# Reading a minibinder's interface with a HicA toxin

A histidine on one of the target's strands lies at the heart of this site, with two lysines and an isoleucine nearby. The target is a type II toxin-antitoxin HicA family toxin from Hymenobacteraceae.

Target sequence: MSNYRWKSPMTSKEVIKELNRNGWDFVSQKGSHKKYRKNGINCIVADHGNNNIPTGTLNSIKKSVSLAESKGEK

Starting 85-residue minibinder: LSEEVKEKILNKLEKMKGMDFAEFLDFILDDEDENEVVNKVMEELMTKYDDRIDDIEDEYYNNPEENHDEFIDLIDEMIEDVEGM

Predicted complex (target, then binder):
């Protein structure tokens, strides 16, 4: 069972920690942008450490995570 | 930068200009060339434009159905940088 500790706002470091805790695999990186994958779904996070992720971007990450977790429940 | 390397990079940038922003970001993170100089330049461009990419990304996800001229401007600036290398 996956367990994500979402909040608003949320830092890059906190999002990456949630992905790592929930079994996302690191795929690639250019600059600060890191690509993670789980259940065939990609999730891209700009790693700016303790800086907050903008709201639109955080919402997109949450949607990708939700899609990946729904595919994995079968 | 050799003319061969410039041409490879410019071809990649023109291809990405035809994508929407989400396709661009997904493509550029997977893109690898057998020539490591090409890969190094692509890494430098992503680093140089990191903050601007973040701004475009947030605007895109807030309004994905709108025209995003700022993305085209970003790619055009990358093209100009490479042409000057």

Every structure and binding outcome here is computed, and none has been measured. Each mutant is compared with the reference, the best design so far. Swaps are always in the binder, and the residues they touch belong to the target.

## Helix 3 and the target's histidines

Problem: D51 has no steady contact, while E57 hydrogen-bonds to target H33 and rests on T57. Is D51M/E57Q predicted to help, hurt or be neutral?

Solution: Neutral. M51 grazes H48, and Q57 keeps T57 while bonding to the I44 backbone instead of H33, perhaps an even trade.

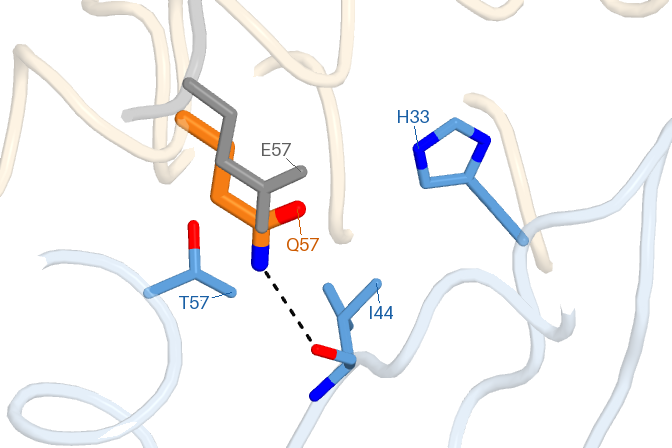
E57Q beside target H33, I44 and T57, with the old side chain gray, the new orange and the target blue. These views use one predicted model apiece and draw its polar contacts as dashes; the description keeps to bonds found in a majority of the models.

Problem: D54 hydrogen-bonds to target H33 and H48. Should we expect D54G to keep, gain or lose binding?

Solution: Likely to lose it. Glycine makes no steady contact, probably because it has no side chain to reach the histidines. It also favors helices poorly.

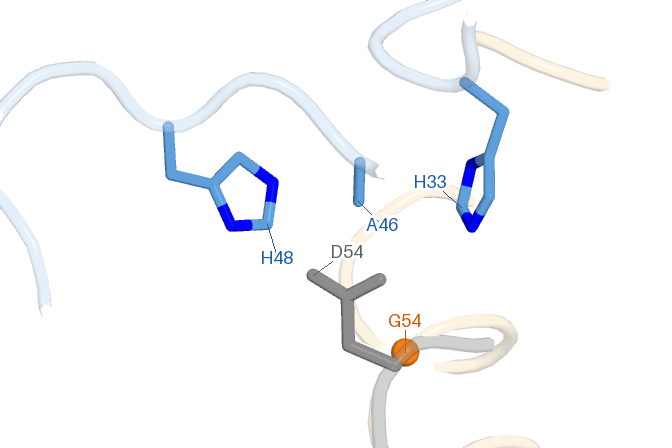
D54G with target H33, A46 and H48.

## Helix 2 and the target's strands

Problem: L29 nestles among target Q29, K30, H33, K35 and I44, its backbone bonding to S28. D50 hydrogen-bonds to S32, H33 and H48. Does L29E/D50K strengthen or weaken the modelled complex?

Solution: It weakens it greatly, leaving no reliable binding arrangement. Burying a charge at 29 or reversing one at 50 could each be responsible.

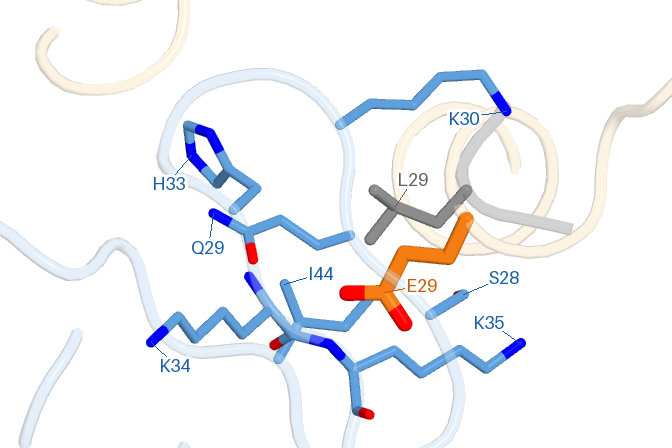
L29E, laid onto the reference pose, near target K30, H33, K35 and I44.

Problem: I28 bonds to target K30 through its backbone, beside the closely packed L29. How would you rate the predicted effect of I28L/L29R?

Solution: It hurts badly, and no convincing complex forms. Arginine may fit poorly between the target's lysines, though I28L could contribute.

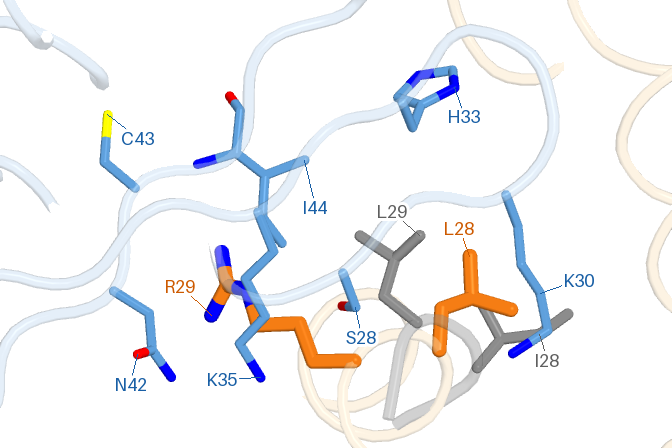
I28L/L29R, laid onto the reference pose, near target K30, H33 and K35.

Problem: L29 fills its pocket, and E57 touches target H33 and T57. What do you expect of binding with L29M/E57D?

Solution: Likely a large loss, with placement uncertain. Methionine is hydrophobic but differently shaped, and aspartate shortens the reach from 57. Either could matter.

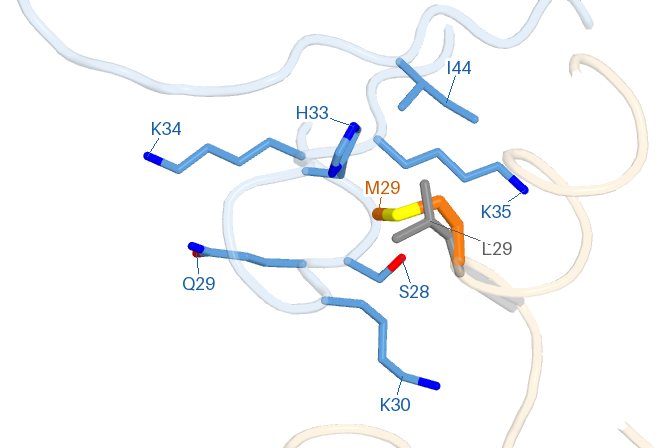
L29M near target K30, H33, K35 and I44.

Problem: L29 lies against target H33, I44 and the lysines. Does L29F alone strengthen or weaken the predicted complex?

Solution: It weakens it severely, again without a trustworthy pose. This single swap suggests that the pocket needs leucine's size and shape, beyond mere hydrophobicity.

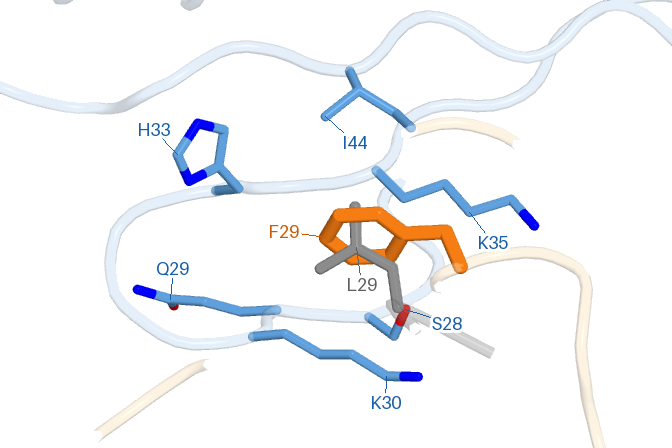
L29F near target K30, H33, K35 and I44.

Problem: I28 and D31 both make backbone hydrogen bonds to target K30. Will I28L/D31N help or hurt in the prediction, or neither?

Solution: It hurts greatly. N31 keeps its bond, while L28 only brushes K30. A shifted backbone or the lost negative charge might be responsible.

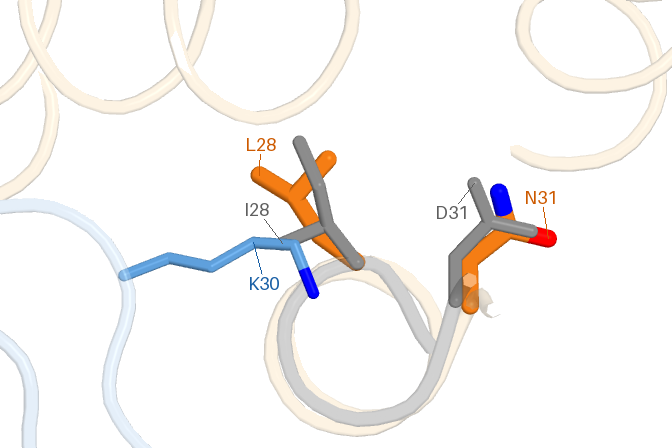
I28L/D31N with target K30.

## Around target S32 and H48

Problem: D50 bonds to target S32, H33 and H48, while D51 has no steady partner. Is D50N/D51E expected to keep, gain or lose binding?

Solution: Likely to lose a great deal. N50 holds only S32, and E51 finds no partner. Losing the charge at 50 is a plausible cause, though untested alone.

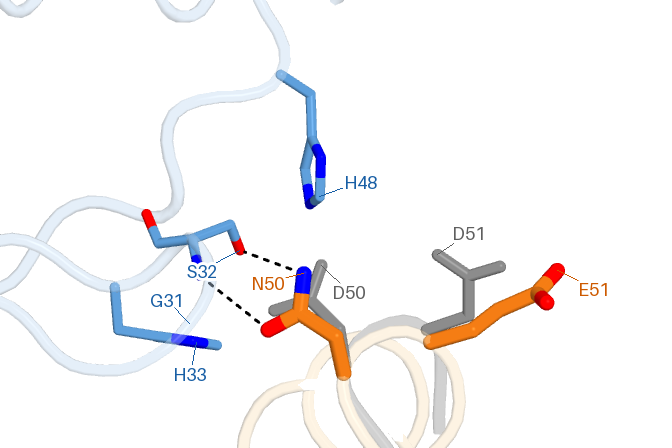
D50N/D51E with target S32, H33 and H48.

Problem: D51 makes no lasting contact. Does D51F strengthen or weaken the computed complex?

Solution: Neither. The ring rests on target H48, but this peripheral contact apparently adds little.

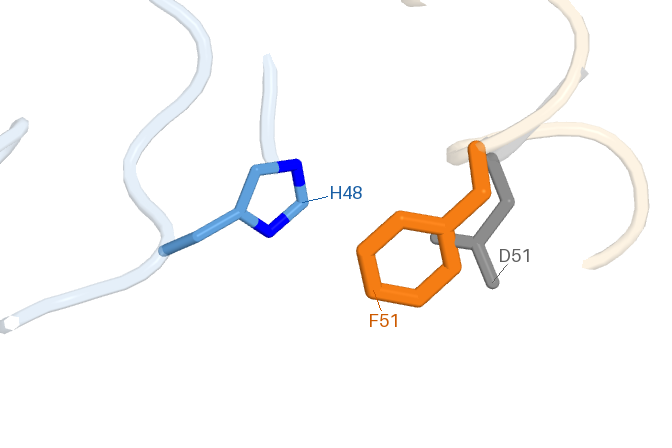
D51F with target H48.

## Around target K30 and P54

Problem: Binder M42 only grazes target K30. Rate M42L: is it predicted to help, hurt or be neutral?

Solution: It helps, and becomes the reference. L42 packs against K30, probably suiting the lysine's hydrocarbon stem. The gain comes although D50 loses its bond to H33 and D31 its backbone bond to K30.

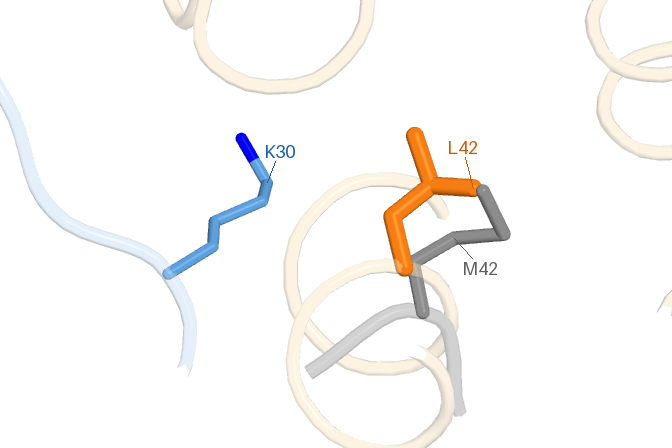
M42L with target K30.

Problem: E34, in a binder loop, has no steady contact, and D58 rests on target P54. Should E34F/D58T keep, gain or lose predicted binding?

Solution: Likely to gain, and both swaps join the reference. F34 skims K30, T58 stays on P54, and binder N39 now hydrogen-bonds to K30. Better surroundings for that lysine may help, but neither swap can claim the credit alone.

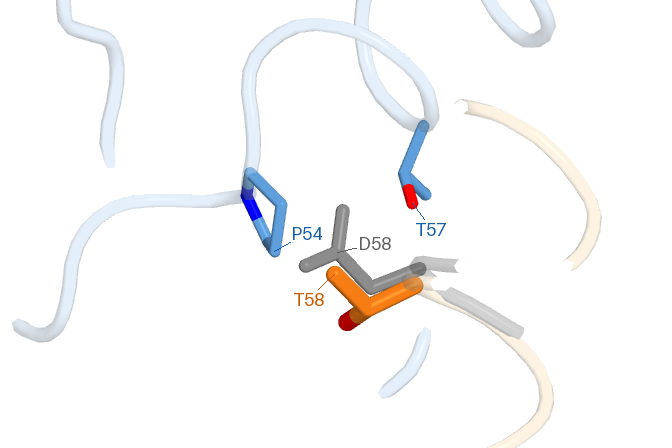
D58T with target P54 and T57.

Problem: In this reference, D31 forms a salt bridge with target K30. Does D31P strengthen or weaken the modelled complex?

Solution: Neither. Proline rests on V27 and S28, perhaps offsetting the loss of that bridge and of the one from binder D30 to K35.

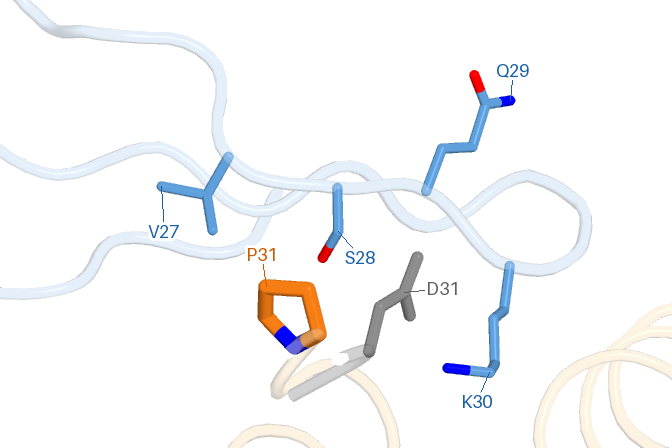
D31P with target V27, S28 and K30.

Problem: E43 lies against target K30 and bonds to the G31 backbone, while E70 has no steady contact. How do you rate E43D/E70D for predicted binding?

Solution: Neutral. D43 keeps both contacts and D70 gains none, so the shorter acid seems sufficient.

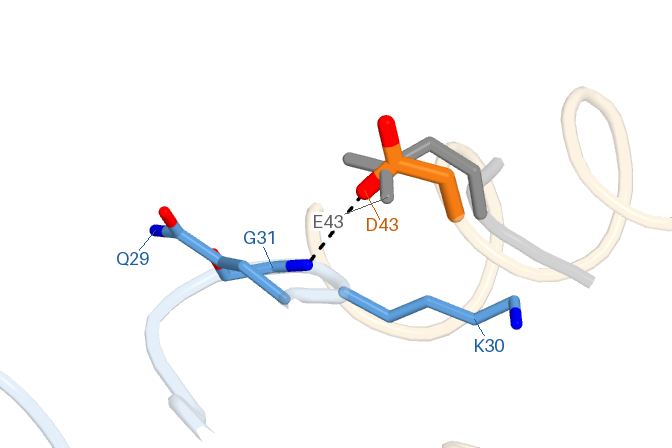
E43D with target K30 and G31.

## Helices 2 and 3 across the site

Problem: L25 packs against target H33 and I44, and L42 against K30. Would you expect L25V/L42Y to keep, gain or lose binding?

Solution: Likely to lose much of it. V25 touches only I44, while Y42 stays on K30. Valine may be too short, although tyrosine's bulk could also cost.

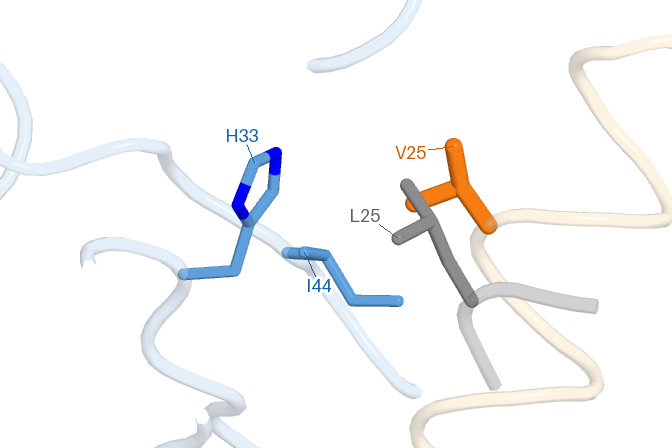
L25V with target H33 and I44.

Problem: E43 touches target K30 and G31. Does E43D by itself strengthen or weaken the predicted complex?

Solution: Neither. Both contacts survive, suggesting that glutamate's extra length is unnecessary.

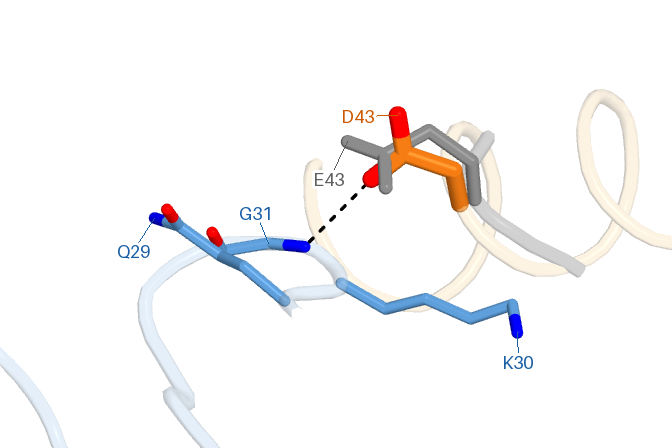
E43D with target Q29, K30 and G31.

Problem: L25 covers target H33 and I44. Is L25K predicted to help, hurt or be neutral?

Solution: It hurts badly. Lysine scarcely touches either, and E57 loses its bond to H33. This spot probably needs a well-fitting nonpolar side chain.

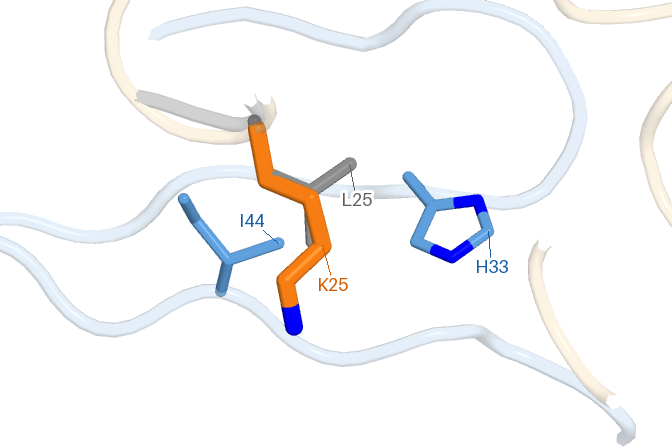
L25K with target H33 and I44.

Problem: E7, in helix 1, has no steady contact, and D31 pairs with target K30. What is your forecast for binding with E7R/D31P?

Solution: Likely to keep it. R7 finds no partner and P31 rests on S28. The salt bridges from D30 and D31 again appear dispensable.

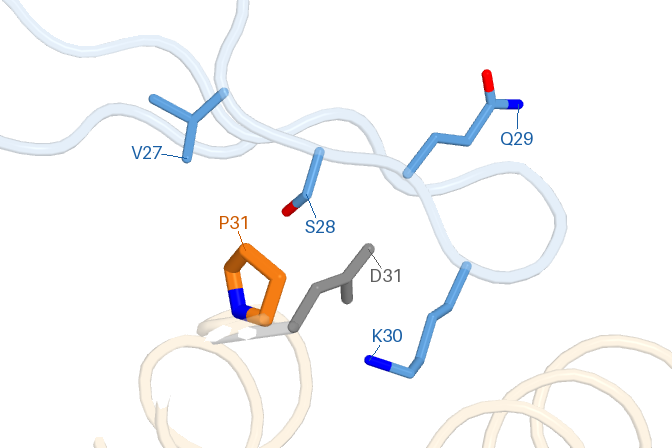
D31P with target V27, S28 and K30.

Problem: I28 bonds to target K30 through its backbone, and E57 touches H33 and T57. Does I28Y/E57L strengthen or weaken the computed complex?

Solution: It weakens it greatly. Y28 adds contacts with K30, but L57 only brushes H33 and I44. Binder L25 loses H33, while D31's salt bridge and N39's bond to K30 disappear. Lost polarity at 57 or crowding at 28 could explain this.

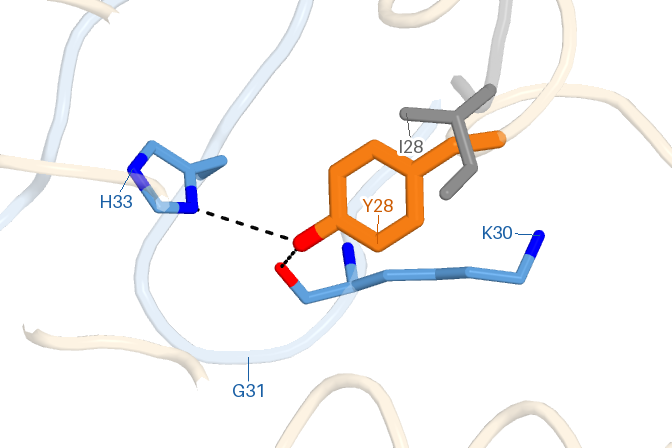
I28Y with target K30, G31 and H33.

Problem: E43 rests on target K30 and bonds to the G31 backbone. How would you rate E43S in the prediction?

Solution: Neutral. Serine keeps the K30 contact without the G31 bond, so neither that bond nor the charge seems essential.

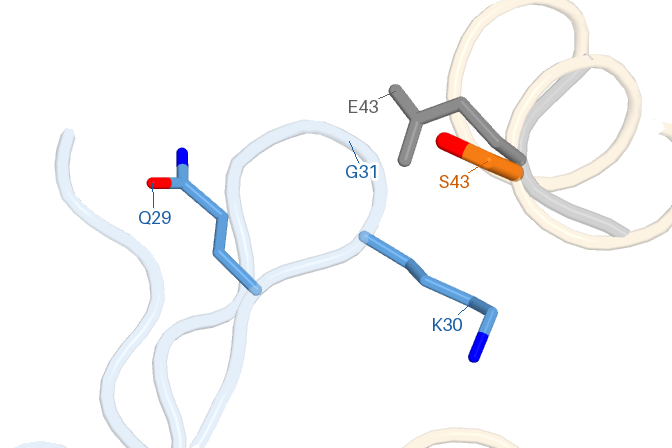
E43S with target K30 and G31.

## The whole interface

The best design carries E34F/M42L/D58T. It is predicted to bind far better than the start, with a confidently modelled interface.

Final sequence: LSEEVKEKILNKLEKMKGMDFAEFLDFILDDEDFNEVVNKVLEELMTKYDDRIDDIETEYYNNPEENHDEFIDLIDEMIEDVEGM

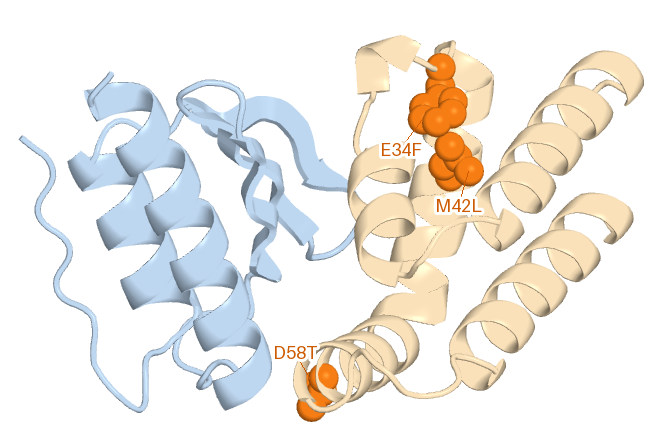
The final complex, with the target pale blue, the binder pale orange and the changed side chains as orange spheres.

What does this target want? The predictions favor leucines at binder positions 25 and 29, covering target H33 and I44, and another at 42 against K30. They favor keeping I28, although it was only ever swapped alongside other residues. F34 and T58 are favored as a pair.

Along helix 3, the predictions favor polar partners for the target's S32, H33 and H48: aspartate at 54, probably aspartate at 50, and glutamate or perhaps glutamine at 57. Binder D26, paired with target K35, and Y61, resting on the target's helix, also belong to the interface but were never varied.

Positions 43 and 51 appear tolerant, and 31 accepts proline. The predictions argue against lysine at 25, glycine at 54 and every replacement tried at 29. An added contact does not by itself promise better predicted binding.